Nanobody replacements against a NodB homology domain-containing protein

The target is a NodB homology domain-containing protein from Bacillaceae.

Target sequence: MRTLSVLTLLIIQLLIPSETFAKTAYLSFDDGPSNITQEILDILKVQDVKATFFVTGTASPGHMYLYKDIVKNGHALGLHSYSHNYSKIYRSKDTFFKDITQLEEFLEREVGVSPKILRFPGGSNNYVAKQYAGTDLMDQLKTEVIKRGYKYYDWNCDANDGLNPPIPEKKLLKLIMQGVGEKENLYILLHDFNGNTTIVDGLPEIIRRLKHKGYTFKIMDESTPTFEF

Starting nanobody, numbered sequentially along the chain: QVQLVESGGGSVQPGGSLRLSCVVSGYTSSIKRMGWFRQVPGKGLEWVSGILPLVDFAYYADSVKGRFTISQDNAKNTVYLQMNSLKPEDTAMYYCAAAEKSYGGYFYADYWGKGTQVTVSS

Backbone model:
Amino acid sequence: MRTLSVLTLLIIQLLIPSETFAKTAYLSFDDGPSNITQEILDILKVQDVKATFFVTGTASPGHMYLYKDIVKNGHALGLHSYSHNYSKIYRSKDTFFKDITQLEEFLEREVGVSPKILRFPGGSNNYVAKQYAGTDLMDQLKTEVIKRGYKYYDWNCDANDGLNPPIPEKKLLKLIMQGVGEKENLYILLHDFNGNTTIVDGLPEIIRRLKHKGYTFKIMDESTPTFEF
Amino acid sequence: QVQLVESGGGSVQPGGSLRLSCVVSGYTSSIKRMGWFRQVPGKGLEWVSGILPLVDFAYYADSVKGRFTISQDNAKNTVYLQMNSLKPEDTAMYYCAAAEKSYGGYFYADYWGKGTQVTVSS
Repeated sequence: MRTLSVLTLLIIQLLIPSETFAKTAYLSFDDGPSNITQEILDILKVQDVKATFFVTGTASPGHMYLYKDIVKNGHALGLHSYSHNYSKIYRSKDTFFKDITQLEEFLEREVGVSPKILRFPGGSNNYVAKQYAGTDLMDQLKTEVIKRGYKYYDWNCDANDGLNPPIPEKKLLKLIMQGVGEKENLYILLHDFNGNTTIVDGLPEIIRRLKHKGYTFKIMDESTPTFEF
Repeated sequence: QVQLVESGGGSVQPGGSLRLSCVVSGYTSSIKRMGWFRQVPGKGLEWVSGILPLVDFAYYADSVKGRFTISQDNAKNTVYLQMNSLKPEDTAMYYCAAAEKSYGGYFYADYWGKGTQVTVSS
């Protein structure tokens, strides 16, 4: 009787879900869509995972359909930059928002969406804006994007898949798993720019390892907690 | 607390070689990236080369690829830049840099050395 009562209480406590034990991975891909984006979508479909794509407006004509396919597959679109041209966008507040507005108008016209999530080219603490416009520009941009109703997202886990020469898969995996640690919420930076076969090759194993560590995969949207530098 | 001390700069003729060293001290276990930047007077900083110490992976700016080699010696807490086939346009102050965080493809240094001068002239 006493042992049964203690076991019953322990079973009840173990069956109560706690959000403090939930692990969430937010996969995100910057700089696409491109010639590898379809392969990434295929991998995500096979693995039953949703992700977020922070897109540019400069996809080649043969890849324009991918903007719609991202959404049709249940992934999120976010704003990265129309041009992804640092020297153009990071000259002033006006030049940055002209570029973002161009991307918004493009996505509304071509896809019928108006994303409210954004990732700054180079991150919210990028050094390039400092070189072009001094130290105050990024503080102004961060304040103004929030004022305009956007959320911006940096990352706490980096694939290092944007390097040249490409990093070998074994080294990429070691770096990712170092970055994962015991984080409850992973904001993972990846890239789908043209020719990034490194991430195509590595993505299945990244997803498998994160699932094994108990992560569920979610898109970023306006309700998603931000991660900011 | 992390300190970076460069050495190995100097004057050399075009086509020559130099090897820069950067000795790292302090709480080095948190460093995710090491690298080299350079600056010509009156111009901005130019990234030259980086290394990911955990995986011993080197990467380079296009302007130096094939001529420069970054490497490390963990036993000595030292990063090297071997500069071969030097050109007059390689003349600059060279800075060692370190980062505690991984910033994607971008190298945003948390720590800087004071620099070592490299001069390539006839």

Computation, not measurement, supplies every structure here and decides whether a change strengthens binding, weakens it or leaves it alone.

What does K32L, in the binder's CDR1, do to the starting design?

Prediction: The replacement is about neutral in silico, so the start remains the incumbent. Binder K32 rests against target Q178, whereas leucine finds no lasting partner, and binder S102 and Y108 also give up hydrogen bonds. None of these contacts seems essential.

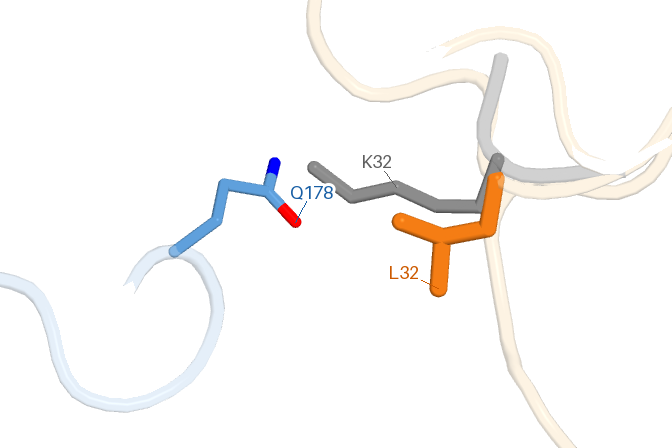
K32L near target Q178, with the old side chain gray, the new one orange and target residues blue. Here and below, any dashes link polar atoms that lie close in one sampled model; some don't hold up in repeat predictions, and the text doesn't count them.

How does a mutant combining V55Y and A58K in CDR2 fare?

Prediction: It is far less likely to bind, by the model. Binder V55 nestles against target K171, K174 and L175 and has a backbone hydrogen bond with K171, while binder A58 only grazes target P165. The mutant cannot be placed reliably, and the pair alone does not show which replacement is responsible.

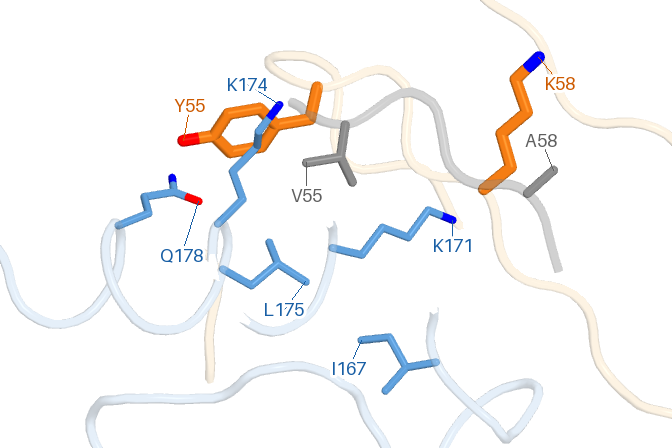
V55Y and A58K with target I167, K171, K174, L175 and Q178.

What happens when CDR2 takes L52N and Y59K?

Prediction: The calculation strongly disfavors the pair. In the incumbent, L52 lies against target N160 and Y59 against target L163; the mutant has no dependable binding geometry. Polar side chains may cover this loop poorly, though their separate effects are unknown.

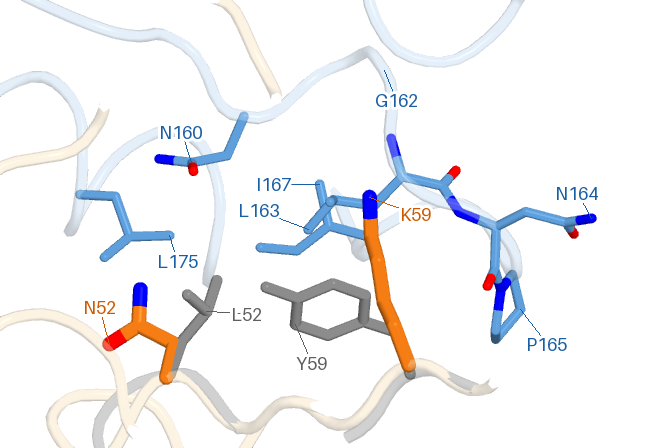
L52N and Y59K overlaid on the earlier design's pose, near target N160, L163, N164 and P165.

What does V55Y do by itself?

Prediction: This is a large predicted loss, even without A58K. No trustworthy complex emerges to show the tyrosine's contacts. A reasonable inference is that its ring is too bulky for the place valine occupies against target helix residues K171, K174 and L175.

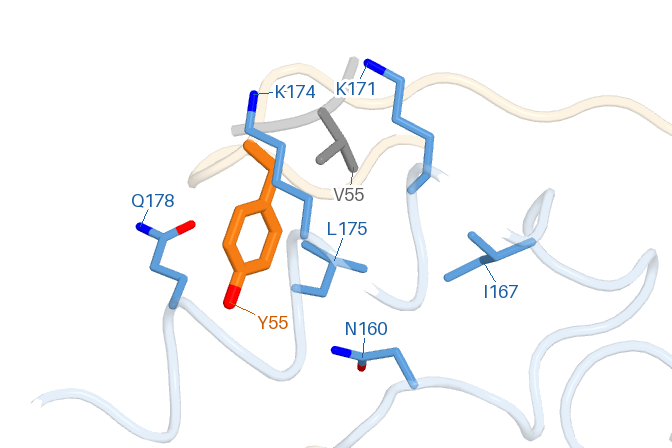
V55Y with target N160, I167, K171, K174, L175 and Q178.

How does G104K, in CDR3, compare with the incumbent?

Prediction: It underperforms in silico. Binder G104 has a backbone hydrogen bond with target D158. Lysine instead forms a salt bridge with target D31 and touches L189 and H191. Meanwhile, binder S102 loses its hydrogen bonds to target D158 and N160, and binder Y106 trades contact with target G122 for Y127. The long side chain apparently disturbs its loop more than the new salt bridge can repay.

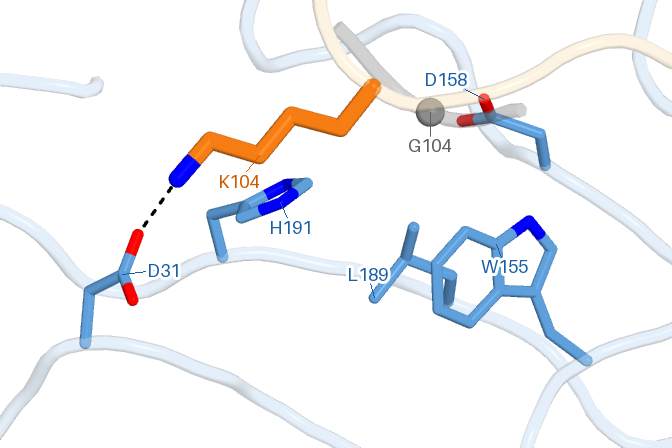
G104K with target D31, W155, D158, L189 and H191.

What follows from pairing L54Q with F57V in CDR2?

Prediction: The combination is expected to hurt badly. Binder L54 leans on target K174, L175 and Q178, and the binder's F57 ring spans target L163, P165 through P168, and K171. The model finds no convincing arrangement for the mutant. Valine probably cannot cover that broad, largely nonpolar patch, but L54Q may contribute too.

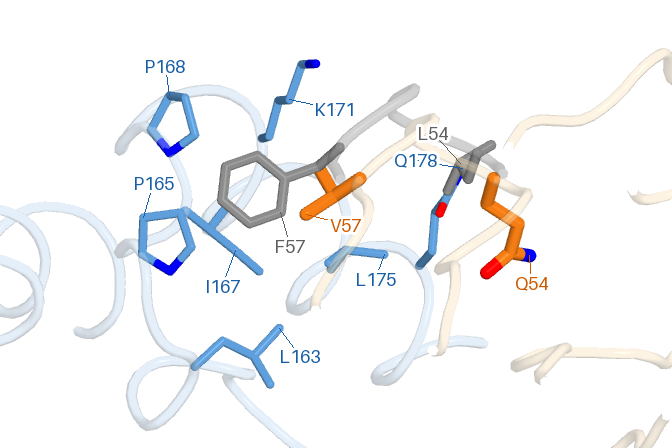
F57V and L54Q with target L163, P165, I167, P168, K171, L175 and Q178.

What is the effect of K101H together with G104S in CDR3?

Prediction: This mutant outperforms the start in silico and becomes the incumbent, carrying both replacements forward. Neither lysine nor histidine at binder position 101 holds a steady target contact. Serine at 104 gives up glycine's backbone hydrogen bond and only brushes target W155, D158 and F229.

Elsewhere, binder D56 loses a hydrogen bond with target K171, and binder S102 loses those with target W155 and D158. In exchange, the binder's framework residues Y60, D62 and K65 gain hydrogen bonds to target N164, backbone to backbone in the case of Y60. The benefit may come from this altered seating, and neither replacement can be credited alone.

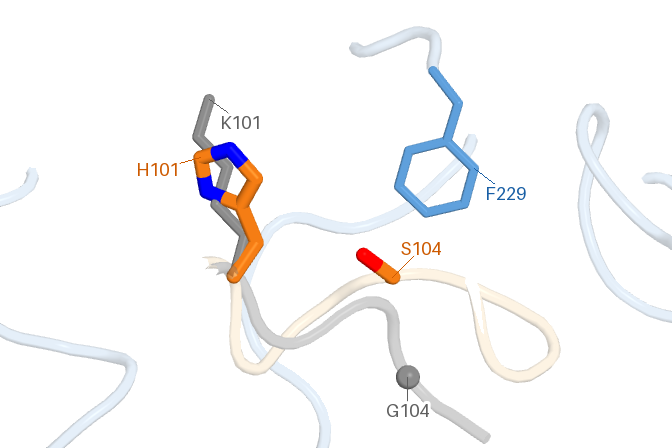
G104S and K101H near target F229, with the old binder overlaid on the new pose.

How does the new incumbent respond to L54Q and V55K in CDR2?

Prediction: A large loss is predicted. Both original side chains present nonpolar surfaces to the target helix around K174 and L175, and the mutant's placement is uncertain. Lysine at binder position 55 could be repelled by target K171 and K174, although its effect is not separated from that of L54Q.

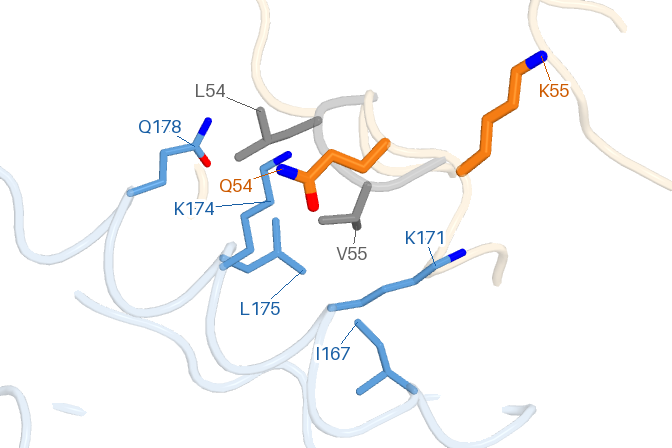
V55K and L54Q overlaid on the earlier design's pose, near target K171, K174, L175 and Q178.

What comes of Y59G in CDR2 plus Y103L in CDR3?

Prediction: By the model, binding becomes much less likely. Binder Y59 covers target L163, while binder Y103 sits against target W155, N156 and F229. With both rings gone, no reliable complex is found. Losing aromatic surface at separate patches is a plausible cause.

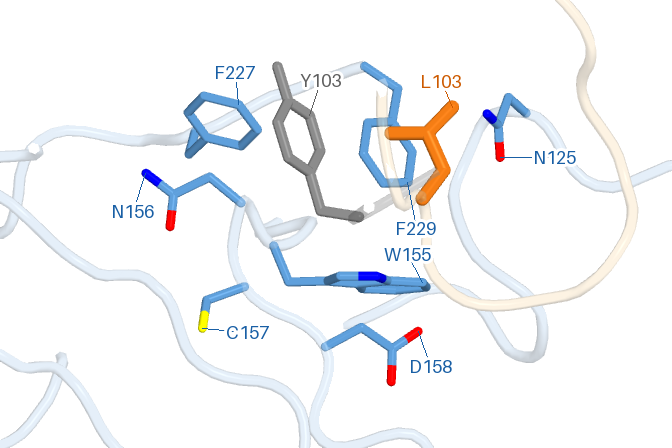
Y103L overlaid on the earlier design's pose, near target W155, N156, F227 and F229.

How do R33K in CDR1 and Y59M in CDR2 perform together?

Prediction: They are heavily disfavored by the calculation. Binder R33 makes a salt bridge with target D158 and a hydrogen bond with N160; lysine keeps neither, despite having the same charge. Methionine at 59 still reaches target L163. Binder L52, F57 and Y60 also lose their respective interactions with target N160, P166 and N164. The pattern suggests that arginine's reach and branched tip matter, but Y59M may share the blame.

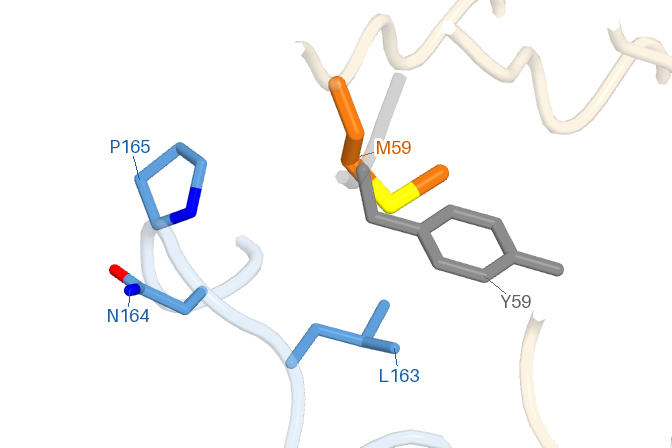
Y59M with target L163, N164 and P165.

What if R33P in CDR1 accompanies L52W in CDR2?

Prediction: The mutant falls far short of the incumbent in silico. Its contacts cannot be assigned with confidence, but proline has no way to reproduce the binder's salt bridge with target D158. Tryptophan may also crowd the space where binder L52 meets target N160 and L175.

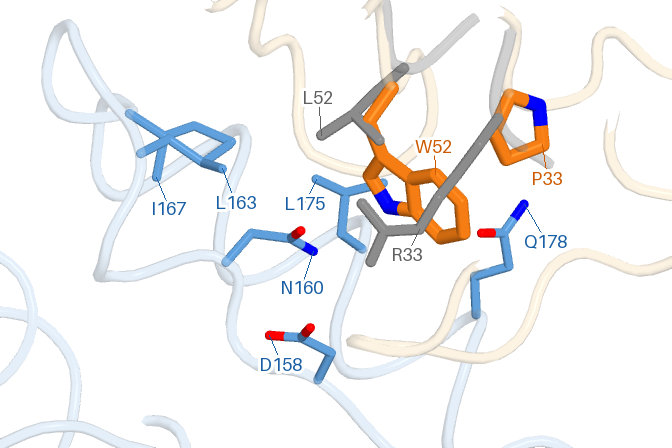
L52W and R33P overlaid on the earlier design's pose, near target D158, N160, L163 and L175.

Where do Y59N in CDR2 and Y106V in CDR3 leave the design?

Prediction: Together they bring a steep predicted loss. Asparagine only skims target L163, N164 and P165, where binder Y59 rests on L163. Binder Y106 shares a backbone hydrogen bond with target G122 and contacts N126 and V128, while valine holds on to nothing consistently. The framework's hydrogen bonds to target N164 vanish as well, and a bond gained between binder S102 and target N160 apparently cannot compensate.

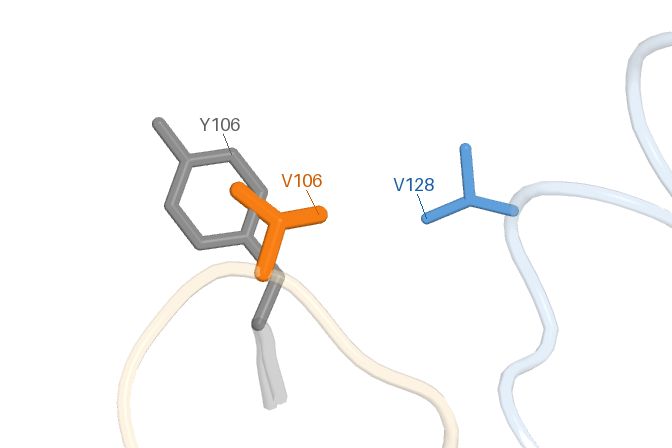
Y106V near target V128, with the old binder overlaid on the new pose.

What does L54D do in CDR2?

Prediction: It is expected to help greatly, and the mutant becomes the incumbent. Leucine lies against target K174, L175 and Q178, which aspartate touches only lightly. Binder Y108 gains contact with target Y127, and binder K32 leaves target Q178. These contacts do not readily explain so large a gain. A negative charge may suit a helix bearing target K171 and K174, though no salt bridge appears. Neutral L54Q occurs only in pairs, so it offers no clean comparison.

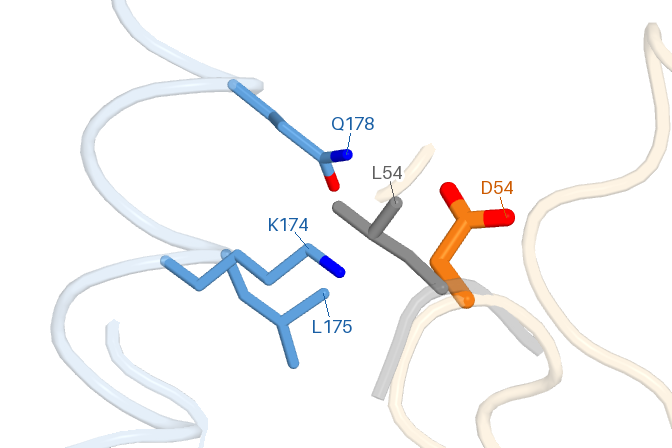
L54D with target K174, L175 and Q178.

How does the neighboring CDR2 replacement V55A fare?

Prediction: The calculation disfavors it, and valine stays. Alanine keeps the backbone hydrogen bond with target K171 and still touches K171 and L175, but misses K174. In CDR3, binder G105 loses its hydrogen bond with target N125, and binder Y106 parts from target G122. Taken with V55Y, this suggests a position sensitive to size in both directions.

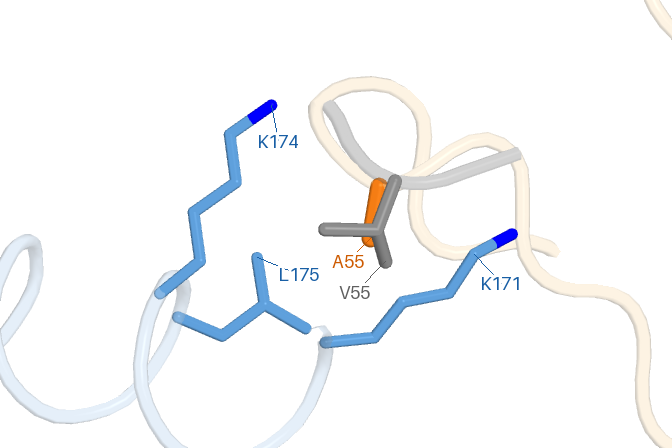
V55A with target K171, K174 and L175.

The best design overall carries L54D, K101H and G104S. It far outperforms the start in silico, and its interface is modelled with confidence.

Final sequence: QVQLVESGGGSVQPGGSLRLSCVVSGYTSSIKRMGWFRQVPGKGLEWVSGILPDVDFAYYADSVKGRFTISQDNAKNTVYLQMNSLKPEDTAMYYCAAAEHSYSGYFYADYWGKGTQVTVSS

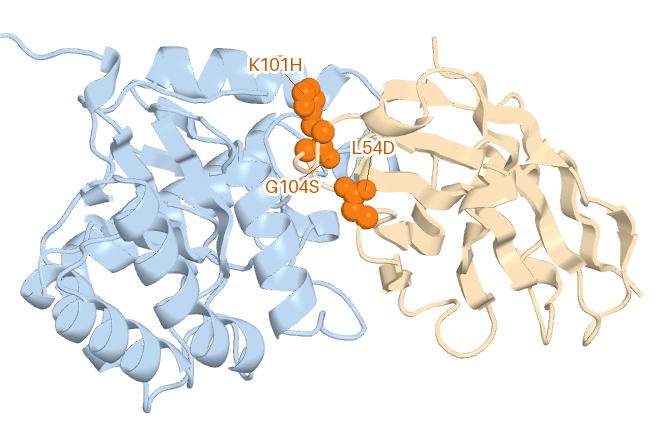
The whole final complex, with the target pale blue, the binder pale orange and the side chains from L54D, K101H and G104S as orange spheres.

For this target, the predictions favor a binder with arginine at 33 facing target D158 and N160, leucine at 52 beside target N160 and L175, and aspartate at 54 and valine at 55 along the target's lysine-bearing helix. They also favor keeping the binder's aromatic rings: F57 and Y59 on the target loop running from L163 to P168, Y103 against target W155, F227 and F229, and Y106 through Y108 beside target G122 to V128. H101 and S104 are favored as a pair, accompanied by hydrogen bonds from framework Y60, D62 and K65 to target N164.

The calculation argues against tyrosine or alanine at binder position 55 and lysine at 104. On the less direct evidence of paired replacements, it also discourages replacing R33, making L52 polar or bulky, putting lysine at 55, and removing the rings at 57, 59, 103 and 106.